The target is a putative Fis-like DNA-binding protein from bacteria: MSRAEILLQSPAANDESMEGGSHPQHSGQGQSLRDSVTVAVGNYLEELDGQMPTDVYQMVLAQLEAPLLEQIMAYTRNNQTKASIMLGLNRGTLRKKLKQYNLLDADA

The starting design is a 70-residue minibinder: SESKQEIFMKELDKLLDAFEDLLDIIRAAADADDDDDDDDDADAIVIAAIKEFYKMLDEFKDFWERLPSQ

Predicted complex (target, then binder):
């Protein structure tokens, strides 16, 4: 885990985490997904003028699914069969989602 | 006094906390990245975290669909 963030371990965030003394990551920047999702949902809700259809759920799902699949594919080293088992998806469904999110690069 | 939107955003925040925890678990398991292949314990931890997240996601969907109008 050697990145610039490792060089800048934040004692405020990492000392309080359970990973004391391991490879540090400065706190706070894992929040960009949270900020993106929060802003997108807030804007969408304002546009709906108080109506809350199931579309909001689908928007949230789409924002979270891509980074989840990306991390699982990295974890399995692009092993789609293993990833599908871990995710509880059939392999065809996983492959479709990977293509949709442009995560199928190594096998294309 | 809380609007439906405010309640929704609070539940969204809880879901995002759980998602960030899931990503941290995956990253920690990947840091044990070893080609020896005997990390079945790490795989099981990641699988359990994924299942927990999807459970929370389903609960979020059900919560949102049942949220009272205000």
């Amino acid at each position: 885990m050697s990145r610039a963030e490792i060089l800048l371990q934040s004692p405020a965030a990492n000392d309080e985490s359970m990973e004391g003394g391991s490879h540090p990551q400065h706190s706070g920047q894992g929040q960009s997904l949270r900020d993106s999702v929060t802003v997108a949902v807030g804007n969408y809700l304002e546009e709906l003028d108080g109506q809350m259809p199931t579309d909001v759920y689908q928007m949230v799902l789409a924002q979270l699914e891509a980074p989840l699949l990306e991390q699982i594919m990295a974890y399995t080293r692009n092993n789609q069969t293993k990833a599908s088992i871990m995710l509880g998806l059939n392999r065809g469904t996983l492959r479709k989602k990977l293509k949709q999110y442009n995560l199928l690069d190594a096998d294309a | 006094s809380e609007s439906k939107q405010e309640i929704f955003m609070k539940e969204l925040d809880k879901l995002l906390d759980a998602f960030e925890d899931l990503l941290d678990i995956i990253r920690a398991a990947a840091d044990a990245d070893d080609d020896d292949d005997d990390d079945d314990d790490a795989d099981a931890i990641v699988i359990a975290a994924i299942k927990e997240f999807y459970k929370m996601l389903d609960e979020f969907k059900d919560f949102w669909e049942r949220l009272p109008s205000q």

The site is a long, mostly hydrophobic stretch of the target, running from L45, M52 and Y57 past L64 and L68 to Y75 and M86, with the charged R34 alongside. The binder lies against it with two helices. Structures and changes in binding alike come from prediction, not measurement. Each trial makes substitutions in the template, the best binder so far, and only an improvement is carried forward.

Q: What do F8M, M9L, L12Y and E20M do together in the first helix?

A: Predicted binding is about unchanged. Binder M8 keeps target L45 but loses V41, M52 and V56, while binder Y12 retains leucine's partners. Binder L9 moves from target T38 to L45, and binder M20 trades a salt bridge with target R34 for packing.

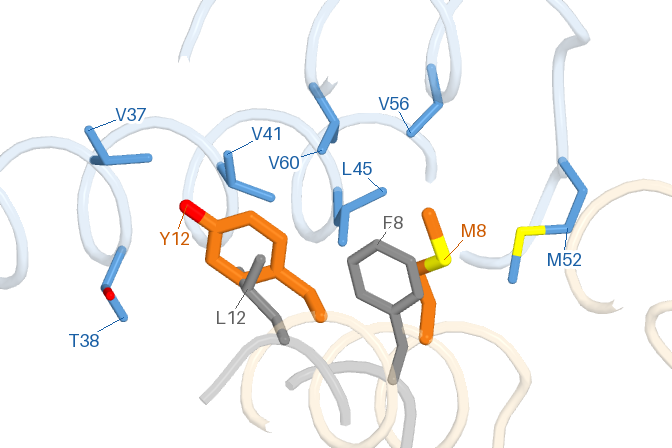
L12Y and F8M near target V37, V41, L45 and M52, with old side chains gray, new ones orange and target residues blue. In every panel, a dashed line is a polar contact in that particular model; the text counts only contacts that most of the models share.

Q: What about V46G and E65D in the second helix?

A: They reduce predicted binding. Binder V46 rests on target Y75 and M86, whereas glycine only grazes M86. Position 65 has no lasting contact either way, so lost packing and glycine's poor helix propensity are the likelier causes.

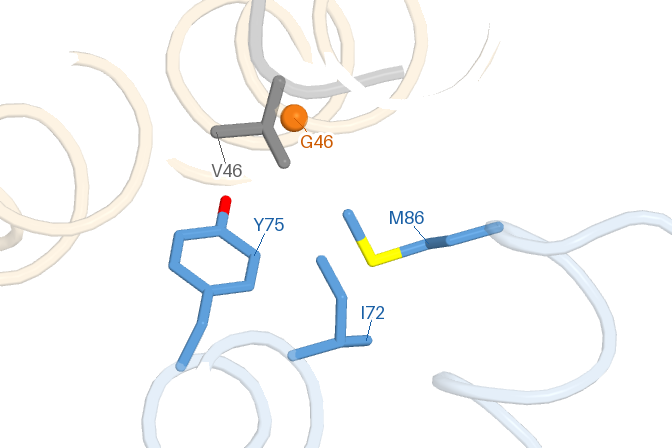
V46G beside target I72, Y75 and M86.

Q: How does D13Q with W64G fare?

A: Predicted binding stays about level. Binder Q13 replaces a salt bridge to target R34 with hydrogen bonds to R34 and T38. Glycine gives up tryptophan's contacts with target M52, P53 and V56. Either these matter little or the substitutions offset each other.

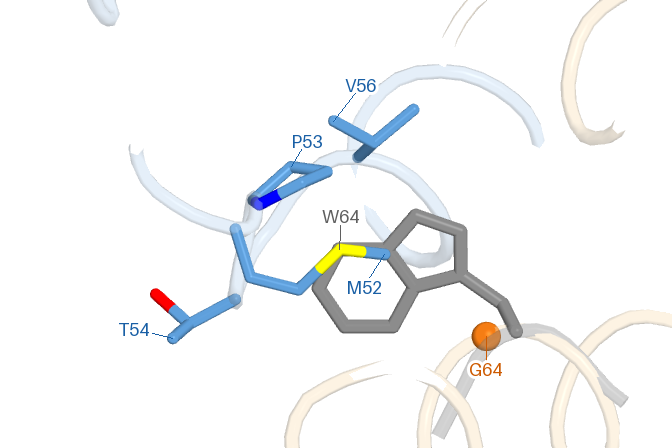
W64G beside target M52, P53, T54 and V56.

Q: What follows from F19N, V46L, I47A and F60D?

A: Predicted binding is greatly reduced, and the binder can no longer be placed reliably. In the template, F19 sits among target L33, L64, P67 and L68, and binder F60 meets target Y57. Polar replacements probably suit these surfaces poorly, though no substitution is isolated.

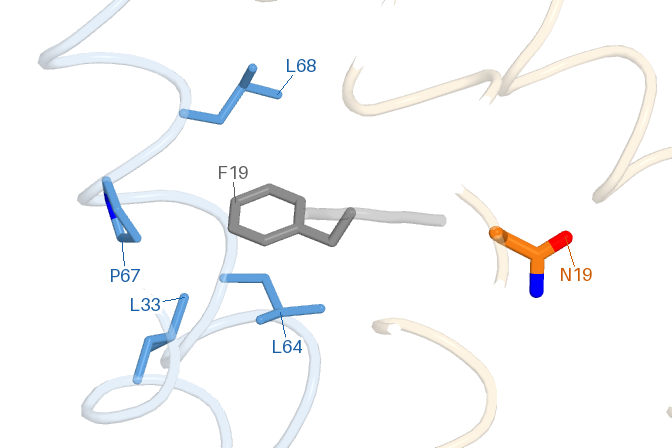
F19N near target L33, L64, P67 and L68, with the variant laid onto the template's pose.

Q: And D13F, L16W, E20W and I50W?

A: These sharply reduce predicted binding. Binder positions 13 and 20 lose their salt bridges to target R34. The aromatics all find partners, with binder W50 reaching target L68 and L69, but native packing elsewhere on the first helix slips. Their bulk may disturb the fit.

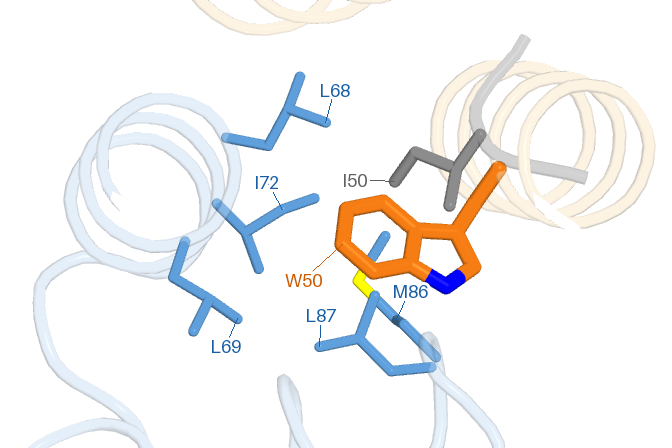
I50W among target L68, L69, I72, M86 and L87.

Q: What happens with D34G in the loop and V46I?

A: There is little change in predicted binding. Isoleucine covers target Y75 and M86 as valine does, and the loop loses only a faint touch on target R77.

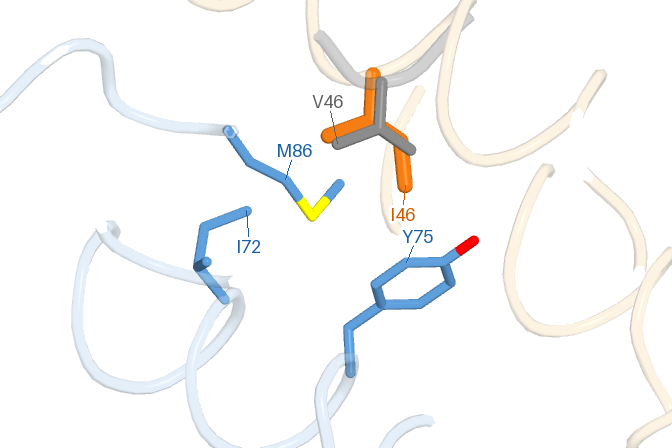
V46I beside target I72, Y75 and M86.

Q: What does D17A do alone?

A: It leaves predicted binding essentially unchanged. The first helix loses a salt bridge to target R34, perhaps a dispensable one because binder D13 and E20 also pair with that arginine.

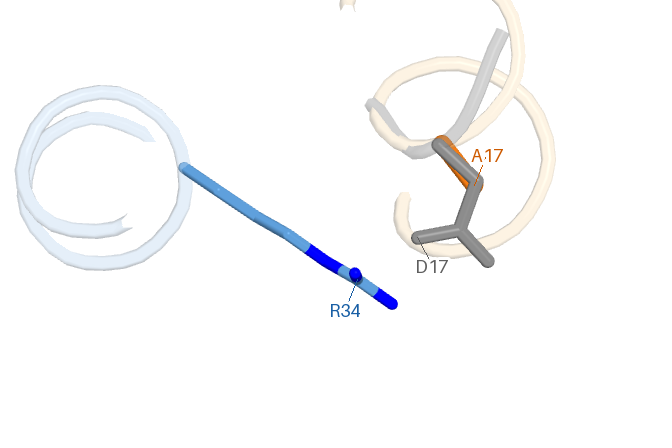
D17A beside target R34.

Q: And Y54R alone?

A: Predicted binding holds steady. On the second helix, tyrosine only brushes target L68 and L87. Arginine donates a hydrogen bond to the backbone of target L87, without evident benefit.

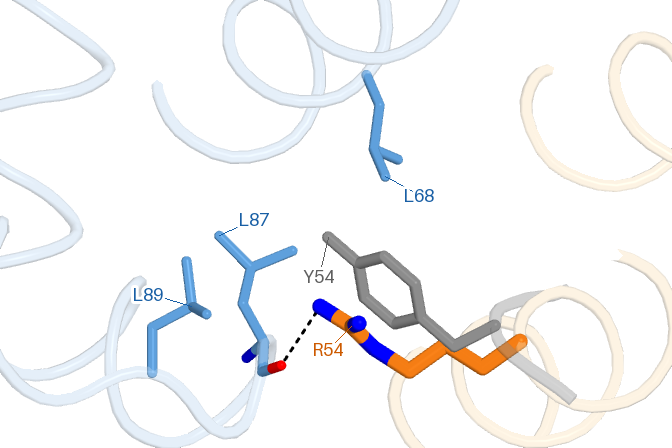
Y54R near target L68, L87 and L89.

Q: What if D17A comes with P68V?

A: Predicted binding improves, and both enter the template. Near the binder's end, valine reaches target M52, where proline has no lasting contact. Binder E20 also exchanges its salt bridge for a hydrogen bond to the backbone of target R34. Since D17A alone is neutral, the gain probably needs the valine, whose nonpolar side chain suits methionine.

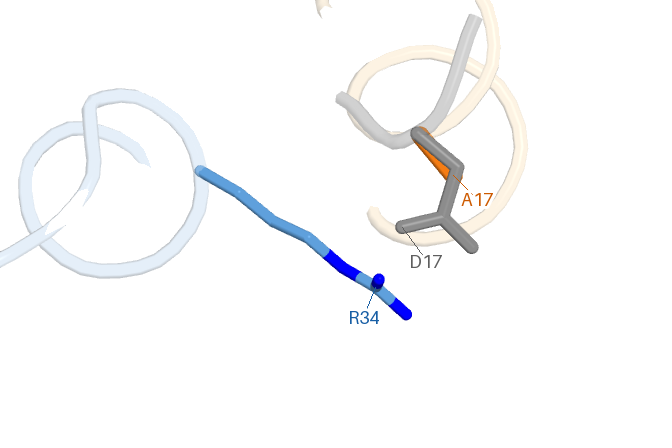
D17A next to target R34.

Q: How do F8Y and R27P fare?

A: Predicted binding is reduced. Binder Y8 keeps target L45 but loses V41, M52 and V56. Methionine sheds the same contacts in a neutral trial, so suspicion falls on the added hydroxyl or on binder P27, which only skims target Q71 and may distort the first helix.

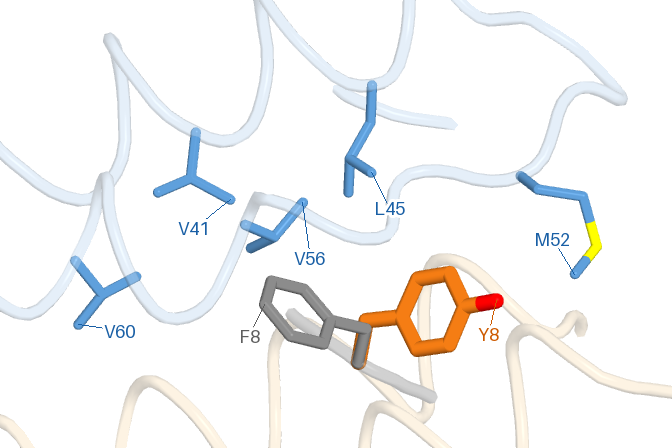
F8Y near target V41, L45, M52 and V56.

Q: What comes of E20A?

A: It improves predicted binding and joins the template. Glutamate's hydrogen bonds to target S32 and R34 give way to a small contact with target G30. That hardly explains the gain, though alanine's liking for helices may contribute.

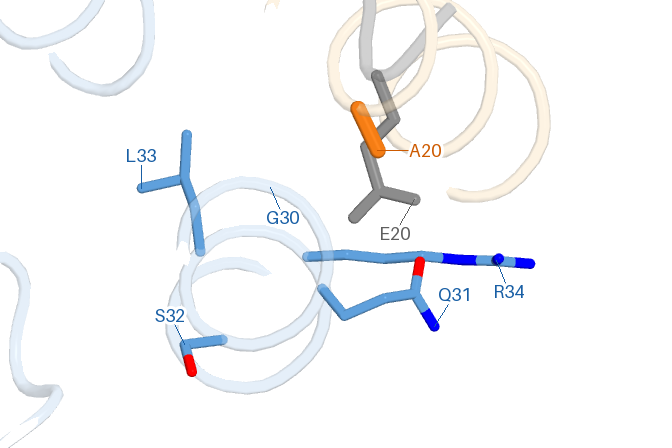
E20A beside target G30, S32 and R34.

Q: What about L16I with L57F?

A: The pair reduces predicted binding. Binder I16 still meets target R34 and V37, and binder F57 extends from target L61 to Y57 and V60 as well. The contacts offer no clear cause, but isoleucine's branching near the backbone is less favorable in a helix.

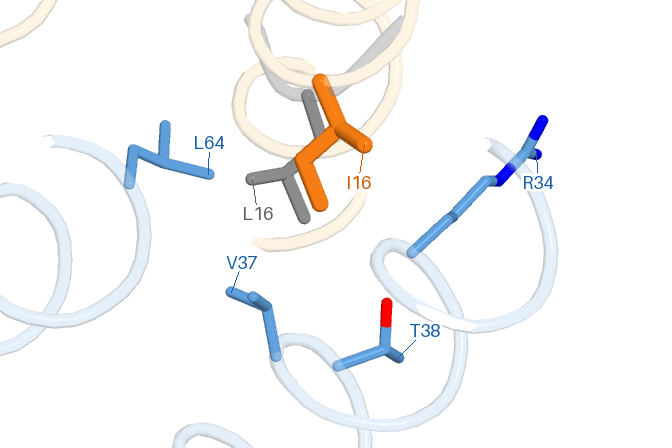
L16I near target R34, V37, T38 and L64.

Q: What does K61I do?

A: Predicted binding is much the same. Both side chains lie against target Y57, suggesting that a hydrocarbon surface serves here with or without a charge.

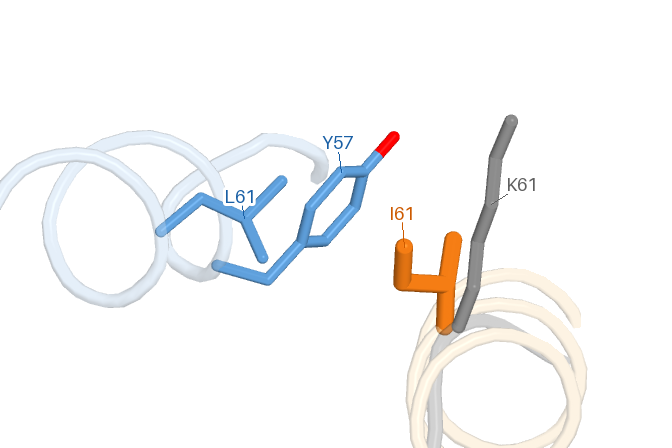
K61I beside target Y57 and L61.

Q: And A29M with W64M?

A: The result is reduced predicted binding. Binder M29, like alanine, scarcely reaches target Y75. Binder M64 keeps target M52 and V56 but loses P53, T54 and Y57. That loss could matter, yet glycine is tolerated here in an earlier pairing, so the cause remains uncertain.

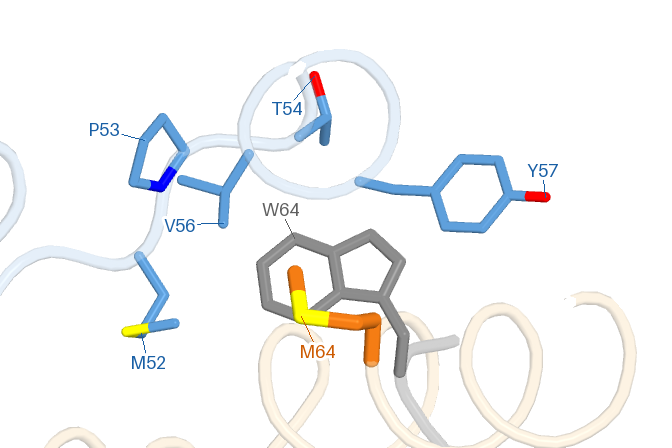
W64M beside target M52, P53, T54, V56 and Y57.

Q: What follows from F19V, I26H, R27Q and V46Y?

A: A large reduction in predicted binding follows. Binder V19 keeps only target L64. Binder H26 hydrogen-bonds to target Q71 but leaves I72 and Y75, both touched by the bulky binder Y46, while binder Q27 stays peripheral. Lost hydrophobic packing at positions 19 and 26 is a plausible cause, though neither is tested alone.

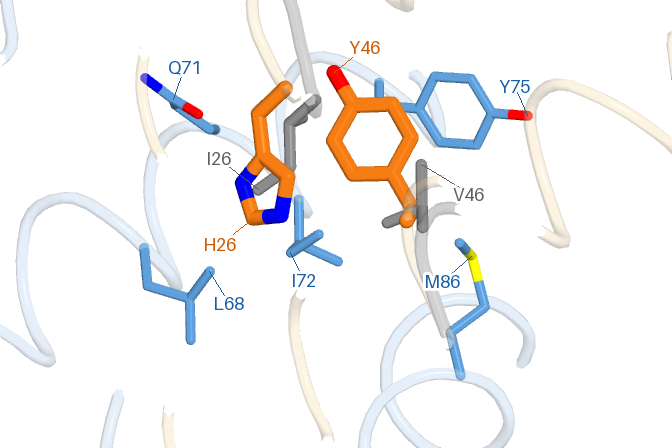
V46Y and I26H among target L68, Q71, I72, Y75 and M86.

Q: What happens with A20E, A30G, Y54R and W64H?

A: Predicted binding is improved, and all four pass into the template. Binder H64 covers much the same patch as tryptophan and adds a hydrogen bond to the backbone of target P53. Binder E20 regains the backbone of target R34, and binder G30 eases off target Y75. Binder R54 bonds to the backbone of target L87, as Y54 by now also does. Histidine's mix of ring and polar group is an appealing explanation, but the credit cannot be divided.

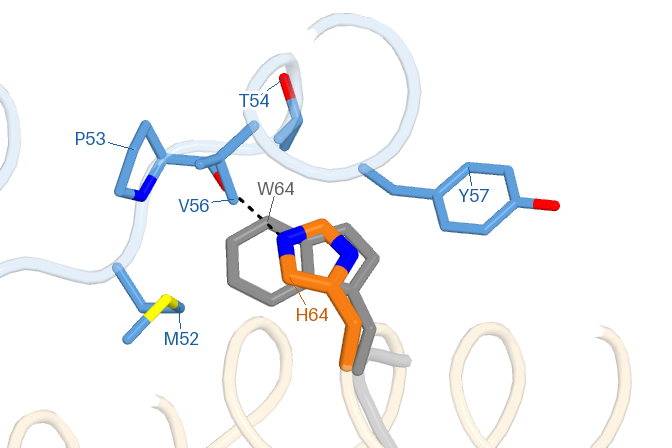
W64H near target M52, P53, T54, V56 and Y57, with the old binder laid onto the new pose.

Q: What do D38G and D39A do, where the loop meets the second helix?

A: Predicted binding barely moves. Before and after, position 38 has no stable partner and position 39 only grazes target Y75.

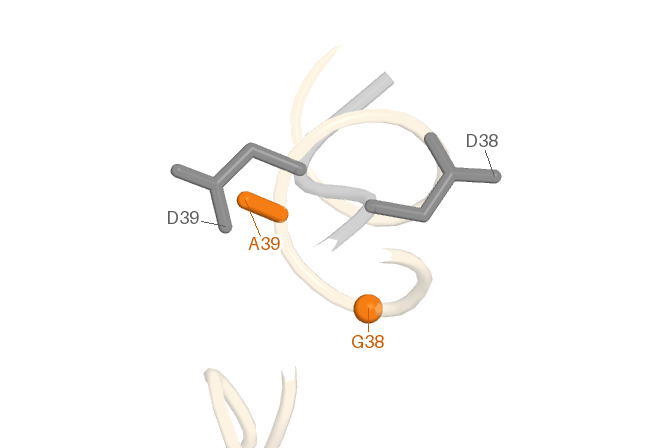
D38G and D39A, with no target residue close enough to draw.

The best design carries D17A, A30G, Y54R, W64H and P68V, with glutamate restored at position 20. Its modelled interface is confident, and its predicted binding is greatly improved over the start: SESKQEIFMKELDKLLAAFEDLLDIIRAAGDADDDDDDDDDADAIVIAAIKEFRKMLDEFKDFHERLVSQ

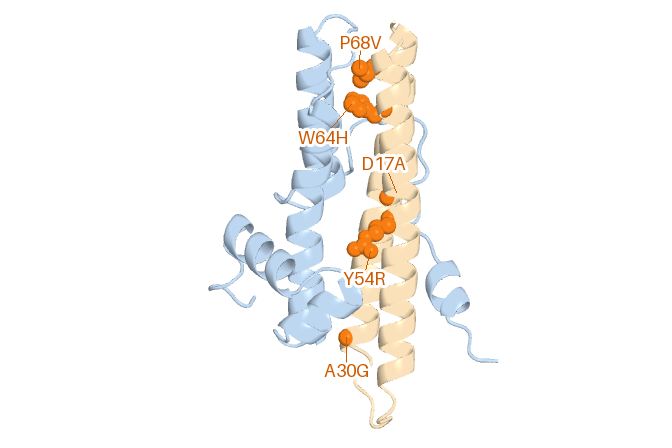
The final complex, with the target pale blue, the binder pale orange and side chains that differ from the start as orange spheres.

So what does this target want? The predictions favor a hydrophobic face with side chains of fitting size. Binder F19 covers target L33, L64, P67 and L68, while binder L16 meets target V37. Around target Y75, they favor binder I26 and valine or isoleucine at 46. Near target M52, they favor a small hydrophobic residue at binder position 68, and the best design pairs it with histidine at 64.

Polar contacts flank this face. Binder D13 pairs with target R34, and binder D43, never varied, with target K82, but the acids at binder positions 17 and 20 appear dispensable. The predictions discourage shrinking F19, adding several large aromatics at once, and placing glycine at 46 or proline at 27, though each of those warnings rests on combined substitutions.